A phenylalanine near the far end of the target sits where the antibody's heavy and light chains meet, and both touch it. The target is a phage tail assembly chaperone from Nitrosomonas, possibly just one domain of it, and the binder is an antibody Fv. Every structure and binding effect described here is a computational prediction, not a measurement.

Target sequence: MFKIEQQKTVIWPVPVSIPRDGGRITRSTFDAEFELLPQNEFTAIYQQDGGNDEDLLRRVLVGWQGVADPDGDPFDYSEERRELLIGIPYVRTALVSAYLDCSFGKAAARKN

Starting antibody: VH: QVQLQQWGAGLLKPSETLSLTCGVYGEFNGDYLYSWVRQPPGKRLEWIGEIDYDGSTNYHPSLKSRVTISLDMSKNQFSLNLTSVTAADTAVYFCARTSVTGWEEDVPWGQGTLVTVSS VL: DIQMTQSPSFVSASVGDRVTITCRASQGIEVLLAWYQQKPGKAPKLVIYAAVLRGSGVPSRFSGSGSGTEFTLTISSLQPEDFATYYCQHLGSPWSFGQGTKLEIK

Folding the sequences together gives this model.
């Protein structure tokens, strides 16, 4: 039986490269919950006047797991806390890259 | 900041082997693919091939029989060998490092090496 | 194999002009397209990836649009440093580059 499914979210790993003194990189990973957009809706976000990566993430980042505050306590998802995370440049970069990988797959895996 | 620097002989005779090396000053690990691209004078960029950190290679079909790309993990280097060169192989050769996903906001390239094959 | 065709091949424009360059793929490539800027004697520099996202440090006057088979690069207000050759690139294996568009400032 073919059944039309309501669109679901996807839990996807987000590897983060954290800059440190002396040009060192620390790596950490959390899981993001993404709502996947149709291709035309994805591109439309960037075609709007002033459209940017934060606009994408406000639309598609709908949850996460494995994020802690500086004291080590769970930093549970909320729209307010989302604004804090996406305001951090290296976190925003990691989230956008993970979304593209989740939504469109890895470009390097595409053979002709 | 990642820097790629490349070196090798720039003047060859027909039938010789082109050999170039690219040194990676920055991350050199399994998160990346290591590529060679060339540009004949006044023409478009041409992809030659790439190597994964595990040693797996993928070459342009038109060059596959003459191309070898390899890694030297102890020196953070990768290299290009192109055998049996002709004048058609005269080009500026570039190395590049790309993410294995292909979704990155910056792609570091080497400075380019002009290789001339004499007639 | 996927072929990338650019138009126009050449643009002559003034500082402050809006410039649009197009790229067509021979078959659908979704958003797997990048734009590169190349100045004489230099390596290419990433301008746009995933058809619409600006590369690191790229000024906001650069924008990309399109998906599938038709793509554009737009420079909203041309600056003297923008004269260069621009290439579109399909990111699939093998990579495919367009033939380039040379942009000259009057």
């Amino acid at each position: 039986m073919f059944k039309i499914e309501q669109q679901k979210t996807v839990i996807w790993p987000v590897p983060v490269s954290i800059p440190r003194d002396g040009g060192r990189i620390t790596r950490s990973t959390f899981d993001a919950e993404f709502e996947l957009l149709p291709q035309n809706e994805f591109t439309a976000i960037y075609q709007q006047d002033g459209g940017n990566d934060e606009d994408l993430l406000r639309r598609v980042l709908v949850g996460w797991q494995g994020v802690a505050d500086p004291d080590g306590d769970p930093f549970d998802y909320s729209e307010e806390r989302r604004e804090l995370l996406i305001g951090i440049p290296y976190v925003r970069t990691a989230l956008v890259s993970a979304y593209l990988d989740c939504s469109f797959g890895k470009a390097a895996a595409r053979k002709n | 900041q990642v820097q790629l620097q490349q070196w090798g002989a720039g003047l060859l005779k027909p039938s010789e082997t082109l050999s170039l090396t690219c040194g990676v000053y920055g991350e050199f690990n399994g998160d990346y693919l290591y590529s060679w691209v060339r540009q004949p004078p006044g023409k478009r960029l041409e992809w030659i091939g790439e190597i994964d950190y595990d040693g797996s290679t993928n070459y342009h079909p038109s060059l596959k029989s003459r191309v070898t790309i390899s890694l030297d993990m102890s020196k953070n280097q990768f290299s290009l060998n192109l055998t049996s060169v002709t004048a058609a192989d005269t080009a500026v050769y570039f190395c590049a490092r790309t993410s294995v996903t292909g979704w990155e906001e910056d792609v570091p390239w080497g400075q380019g090496t002009l290789v001339t094959v004499s007639s | 194999d996927i072929q990338m065709t650019q138009s126009p091949s050449f643009v002559s424009a003034s500082v402050g002009d809006r410039v649009t360059i197009t790229c067509r793929a021979s078959q659908g490539i979704e958003v797997l397209l990048a734009w590169y800027q190349q100045k004489p004697g230099k390596a290419p520099k990433l301008v746009i990836y995933a058809a619409v996202l600006r590369g690191s440090g790229v000024p906001s006057r650069f924008s990309g649009s399109g998906s599938g088979t038709e793509f554009t690069l737009t420079i909203s207000s041309l600056q003297p440093e923008d004269f260069a050759t621009y290439y579109c690139q399909h990111l699939g294996s093998p990579w495919s580059f367009g033939q380039g568009t040379k942009l000259e400032i009057k």

H: marks the heavy chain, L: the light chain, and residues without a prefix belong to the target. Numbering runs sequentially along each chain and follows no antibody scheme.

That phenylalanine is F104. At the start, CDR-H3 lies along its helix, CDR-L1 and CDR-L2 cover the helix bearing F42 and Y46, CDR-L3 follows the tail at R110 and N112, and CDR-H1 reaches R27. Each variant is made from the best design so far and compared with it.

Would V to H at position L:52 hurt the binder's predicted grip on the target?

Result: Yes, it is predicted to weaken it greatly, so valine stays. In CDR-L2, L:V52 nestles against F42, T43 and Y46. With histidine the complex cannot be placed reliably, so the new contacts are unknown. A larger, polar ring probably fits this greasy patch badly.

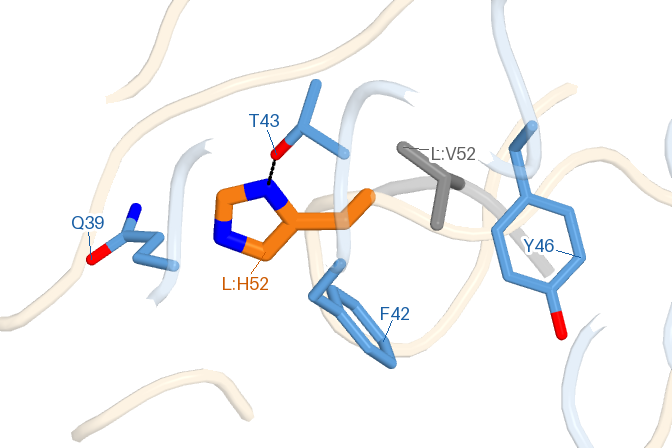
V to H at position L:52 near Q39, F42, T43 and Y46, with the old side chain gray, the new one orange and target residues blue. These views use one predicted model apiece and draw its polar contacts as dashes; the text follows the consensus of the predictions, so the two can differ.

Assuming T to S at position H:101 were built, would it beat the best design so far?

Result: Probably not; they are predicted to be even, and threonine stays. Serine gives up the packing against D101 and K106 but keeps the backbone hydrogen bond with A107. At this CDR-H3 position, the main chain seems to matter more than the methyl group.

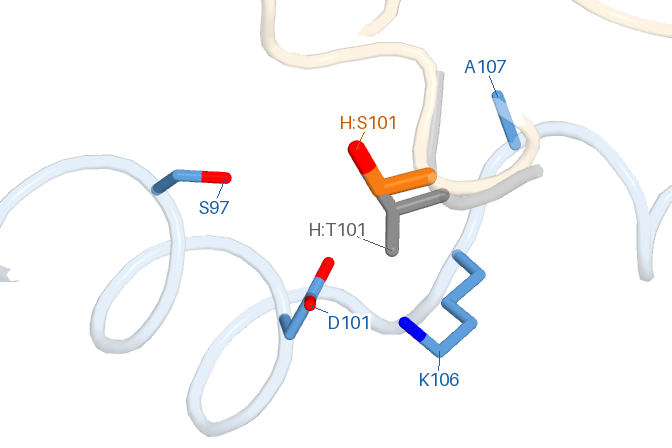
T to S at position H:101, with S97, D101, K106 and A107.

Compared with the best design so far, does L to F at position L:32 improve predicted binding?

Result: Yes, predicted binding improves, and the change is carried forward. Leucine in CDR-L1 rests on A107 and R110. Phenylalanine does too, and also reaches F104. Its broader nonpolar face plausibly fills space beside the target's own ring.

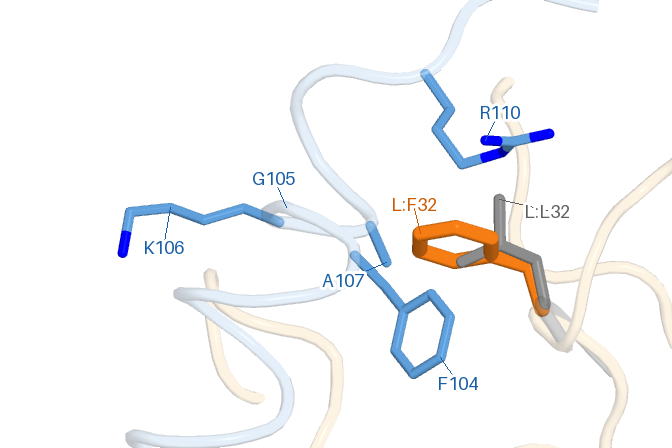
L to F at position L:32, with F104, A107 and R110.

What is the call on G to F at position H:102: keep, cut or indifferent?

Result: Cut; predicted binding is far worse. The glycine only grazes A107. Phenylalanine makes a backbone hydrogen bond to K106, and H:L33 and L:S93 gain packing on R110. However, its neighbours lose their hydrogen bonds, H:T101 with A107 and H:W103 with G105, and L:I2 leaves N112. The ring probably pushes CDR-H3 out of register.

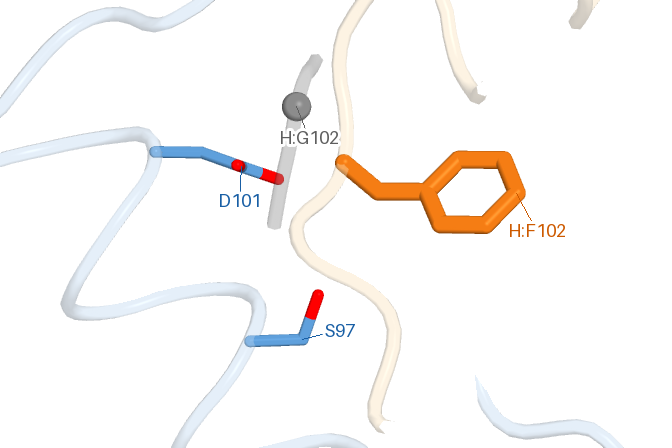
G to F at position H:102, with S97 and D101 and the old binder laid onto the new pose.

Should E to N at position H:105 go into an affinity-maturation round?

Result: Yes; it is predicted to boost binding, and this becomes the best design so far. The CDR-H3 glutamate hydrogen-bonds to T93, but lies close to D53, another negative charge. Neutral asparagine hardly meets T93, while L:L91 picks up packing on A107. Relieving the repulsion appears to be worth more than the lost bond.

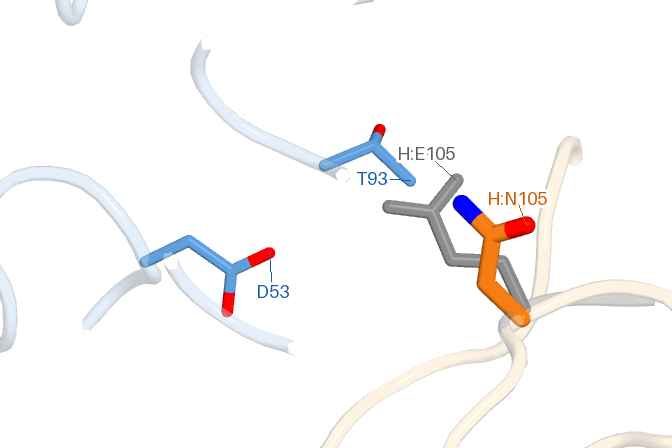
E to N at position H:105, with D53 and T93.

If we introduce E to Y at position H:27, F to W at position L:32 and G to N at position L:92, does predicted binding go down?

Result: Yes, it drops steeply in the model, and none is kept. H:Y27 still leans on I25 but cannot form the salt bridge with R27. L:W32 trades R110 for G105 and K106, and L:N92, like the glycine before it, makes only glancing contact. H:W103 gains F104, but L:E30 loses its salt bridge with R110, and L:I2 and L:H90 lose N112. The hold on the tail loosens, though no single change can be blamed.

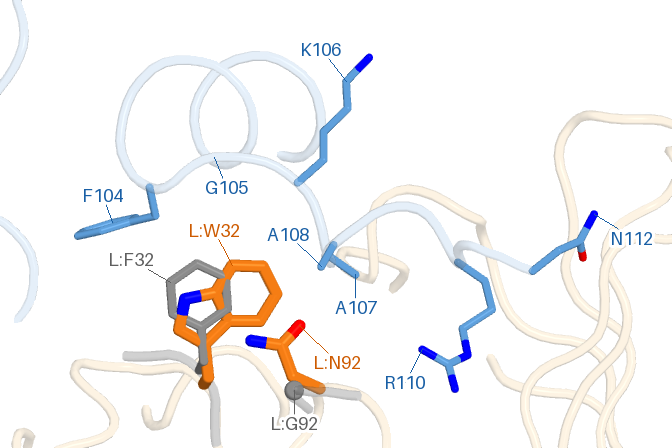
F to W at position L:32 and G to N at position L:92, with F104 through A108, R110 and N112.

Would L to F at position L:53 hurt the modelled grip?

Result: Yes, it is expected to weaken it severely, so leucine stays. This CDR-L2 leucine fits against the rings of F42 and Y46. Phenylalanine yields no trustworthy bound structure. Since both residues are hydrophobic, size or shape is the likelier problem.

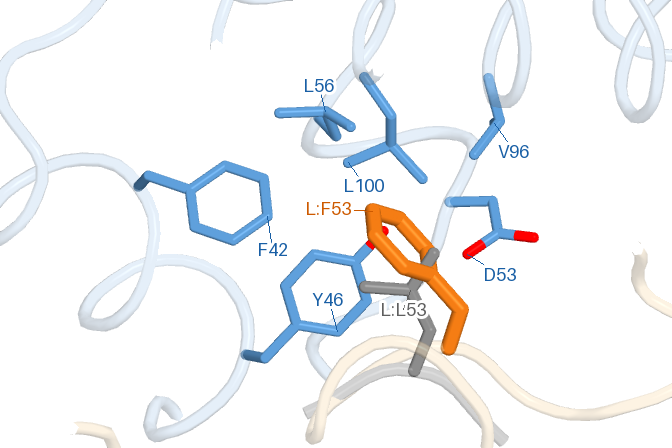
L to F at position L:53, with F42, Y46, D53, L56, V96 and L100.

Assuming V to I at position L:52 were built, would it outdo the best design so far?

Result: Probably not; its predicted binding falls far short, and it is dropped. Isoleucine keeps F42 and Y46 but loses T43. L:V31 also comes off Q39 and F42, and L:S67 loses its hydrogen bond to Q39, although H:W103 gains F104. One extra carbon seems to lever the light chain away from this helix. Together with the histidine variant, this suggests a tight limit on size.

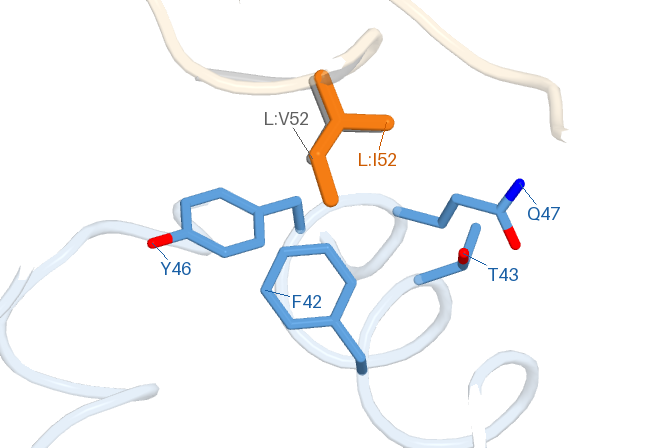
V to I at position L:52, with F42, T43, Y46 and Q47.

Against the best design so far, does E to Q at position H:27 improve predicted binding?

Result: No, predicted binding is on a par, and glutamate stays. Glutamine has a similar shape and keeps the packing on I25, but it lacks the charge to pair with R27. That CDR-H1 salt bridge apparently contributes little.

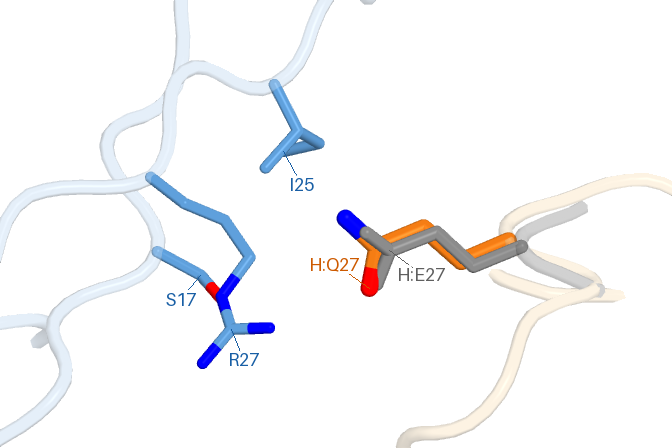
E to Q at position H:27, with S17, I25 and R27.

Keep, cut or indifferent: what about W to L at position L:95?

Result: Indifferent; predicted binding is flat, and the change is not adopted. The CDR-L3 tryptophan only brushes N112, and leucine makes no lasting contact. L:L91 slips off A107 at no evident cost. The large ring seems to do little for the interface.

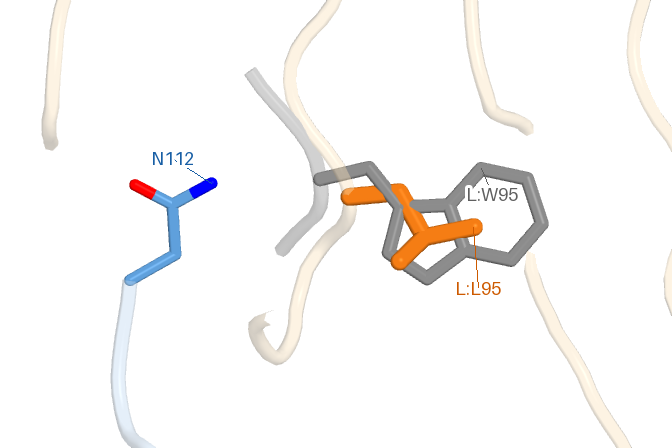
W to L at position L:95, with N112.

Should V to D at position L:31 go forward into affinity maturation?

Result: No; it is predicted to undermine binding badly. The CDR-L1 valine sits against Q39, F42 and F104, bridging the target's helices. With aspartate, no dependable binding arrangement emerges. Burying a carboxylate between phenylalanines would strip away its water with no positive partner in return, a likely explanation.

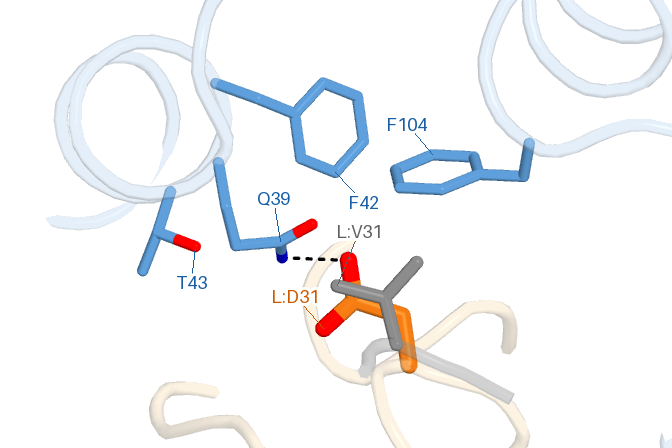
V to D at position L:31, with Q39, F42, T43 and F104.

So if we introduce F to Y at position L:32, does predicted binding go down?

Result: Yes, it drops in the model, and phenylalanine stays. Tyrosine keeps the packing on F104, A107 and R110 and even adds a hydrogen bond to the backbone of F104, so the contacts do not explain the decline. Perhaps the hydroxyl costs more to bury than its bond repays.

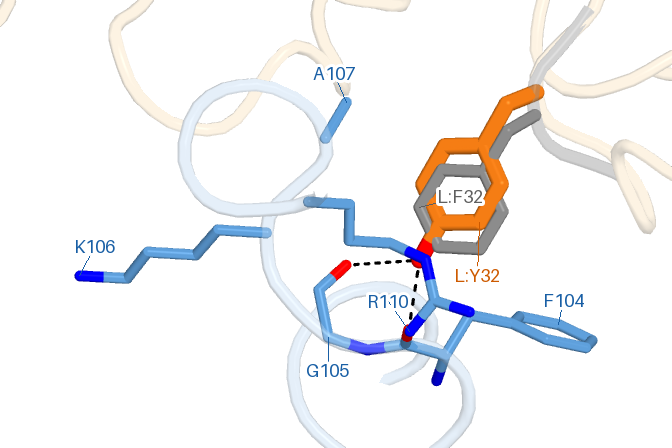
F to Y at position L:32, with F104, A107 and R110.

Would V to I at position H:100, N to E at position H:105 and E to D at position L:30 together hurt the predicted grip?

Result: Yes, they are predicted to weaken it, and all are set aside. Where valine skims K106 and A108, H:I100 packs on A108 and forms backbone hydrogen bonds with A107 and A108. L:D30 preserves the salt bridge with R110. H:E105 regains its bond to T93, along with the unfavourable approach to D53. Elsewhere, H:W103 swaps its bond to S97 for one to D101 and L:F32 gains K106, while L:A50 loses L100 and L:L53 loses F42. The returning charge is a suspect, given the earlier variant at H:105, but the effects cannot be separated here.

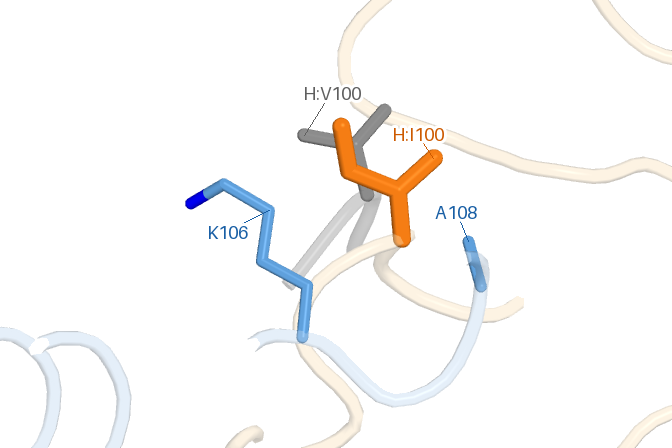
V to I at position H:100, with K106 and A108.

Assuming Y to R at position H:32 were built, would it beat the best design so far?

Result: Probably not; the prediction puts them level, and tyrosine stays. Tyrosine passes lightly by R27, and arginine just as lightly by S17. This CDR-H1 position seems too peripheral for the added charge to matter.

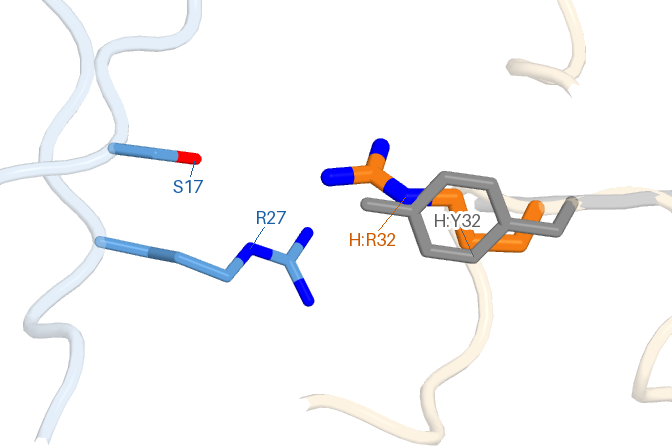
Y to R at position H:32, with S17 and R27.

Compared with the best design so far, do V to Y at position L:31, H to W at position L:90 and G to N at position L:92 improve predicted binding?

Result: No, predicted binding declines sharply, and none is carried forward. L:Y31 keeps valine's packing partners and adds hydrogen bonds to T43 and the backbone of Q39. L:N92 packs on A107 and bonds to the backbone of R110. But L:W90 loses histidine's hydrogen bond to R110 and its packing on N112. L:I2 also leaves N112, L:F32 leaves F104, and L:V52 leaves T43. The added bulk may disturb the fit, though the culprit is not isolated.

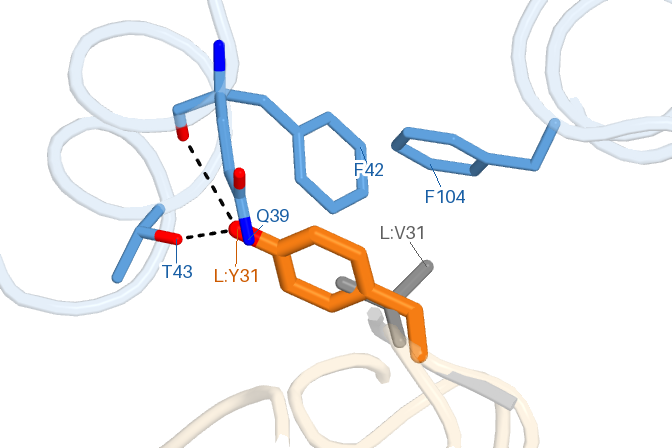
V to Y at position L:31, with Q39, F42, T43 and F104.

What is the verdict on G to S at position H:102: keep, cut or indifferent?

Result: Cut; predicted binding worsens. Serine makes no lasting contact of its own. L:R54 gains a hydrogen bond to the backbone of G51, but L:I2 and L:H90 lose N112, and the backbone bond between H:T101 and A107 breaks, as it does with phenylalanine. Since even a small side chain has this effect, the loop probably needs glycine's compactness or backbone freedom.

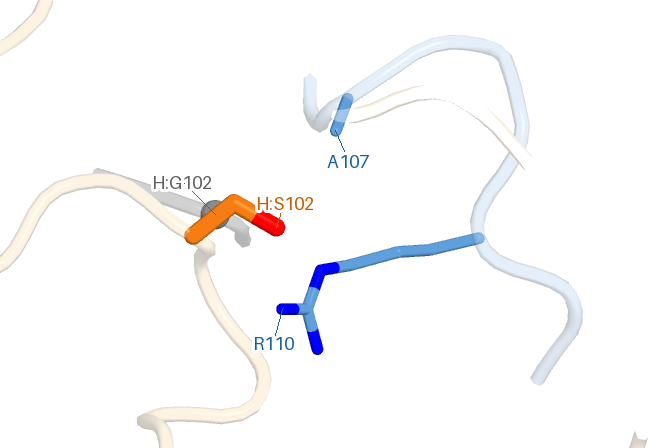
G to S at position H:102, with A107 and R110.

Should S to T at position H:99, V to I at position H:107 and L to I at position L:91 go into an affinity-maturation round?

Result: Yes; together they are predicted to boost binding, and all are kept. H:T99 just reaches A108, which serine does not. H:I107, like valine, stays clear of the target, and L:I91 packs on A107 as leucine does. The larger differences lie nearby: H:T101 gives up K106 but adds a backbone hydrogen bond with A108, H:W103 gains A107, and L:H90 packs on R110. These modest changes may seat the CDR3 loops better, but the credit belongs to the set.

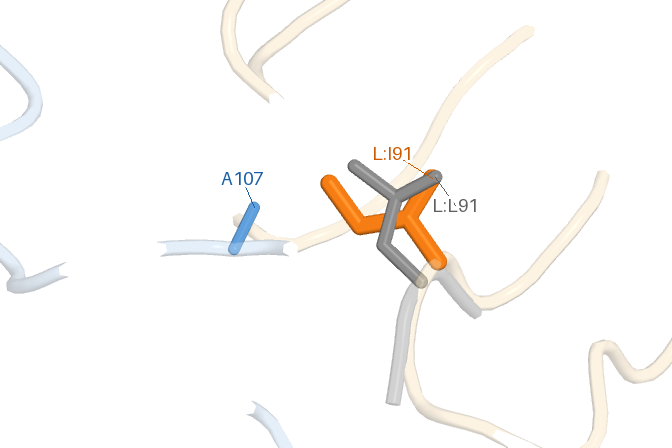
L to I at position L:91, with A107.

If we introduce N to Y at position H:105, does predicted binding go down?

Result: No, it holds steady in the model, and asparagine stays. Tyrosine packs on T93, which asparagine scarcely reaches. H:T101 gains D101 and H:W103 gains F104, but H:W103 loses its bond to S97 and L:I91 loses A107. Such different neutral residues faring alike supports the idea that avoiding negative charge is what counts here.

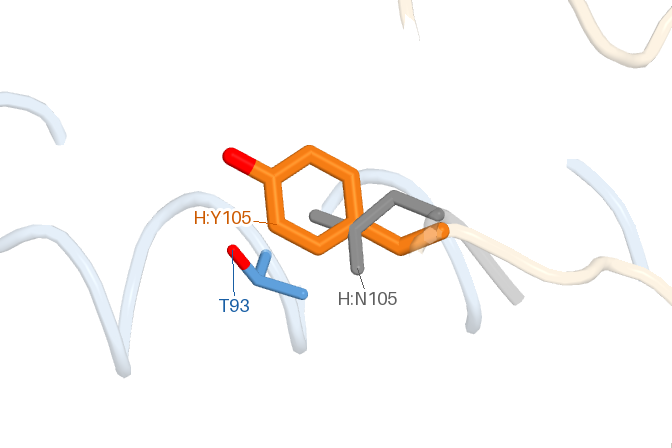
N to Y at position H:105, with T93.

The best design overall carries L to F at position L:32, E to N at position H:105, S to T at position H:99, V to I at position H:107 and L to I at position L:91. It is predicted to bind far better than the starting antibody, and its interface is modelled with confidence.

Final antibody: VH: QVQLQQWGAGLLKPSETLSLTCGVYGEFNGDYLYSWVRQPPGKRLEWIGEIDYDGSTNYHPSLKSRVTISLDMSKNQFSLNLTSVTAADTAVYFCARTTVTGWENDIPWGQGTLVTVSS VL: DIQMTQSPSFVSASVGDRVTITCRASQGIEVFLAWYQQKPGKAPKLVIYAAVLRGSGVPSRFSGSGSGTEFTLTISSLQPEDFATYYCQHIGSPWSFGQGTKLEIK

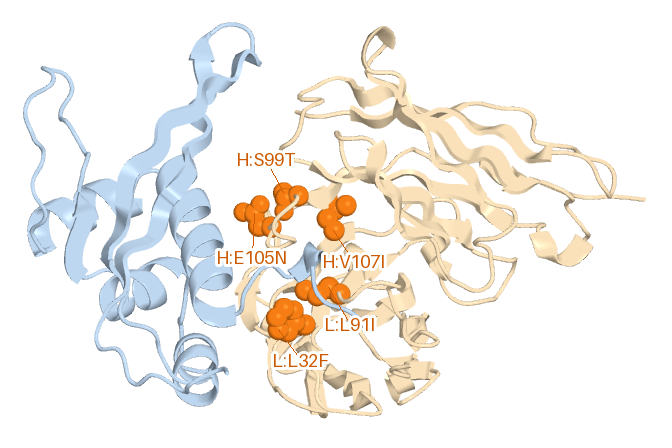
The whole final complex, with the target pale blue, the binder pale orange and the side chains that differ from the start as orange spheres.

What, then, does this target want? Against F42, Y46 and F104, the predictions favor closely fitted nonpolar side chains: valine at L:31 and L:52, leucine at L:53, and phenylalanine at L:32. They disfavor a charge at L:31, extra bulk at L:52 or L:53, and a hydroxyl on the L:32 ring.

In CDR-H3, they favor glycine at H:102, between H:T101, whose backbone pairs with A107 and A108, and H:W103, which lies on L100, D101 and A107. H:105 is best left neutral, away from any clash with the charge of D53.

At the tail, the favored design holds R110 and N112 through L:E30, L:H90 and the backbone of L:S93 and L:P94, while H:27, H:32 and L:95 appear more forgiving. Throughout, the predictions favor preserving the snug fit and backbone pairing over adding a hydrogen bond or a larger ring that disturbs them.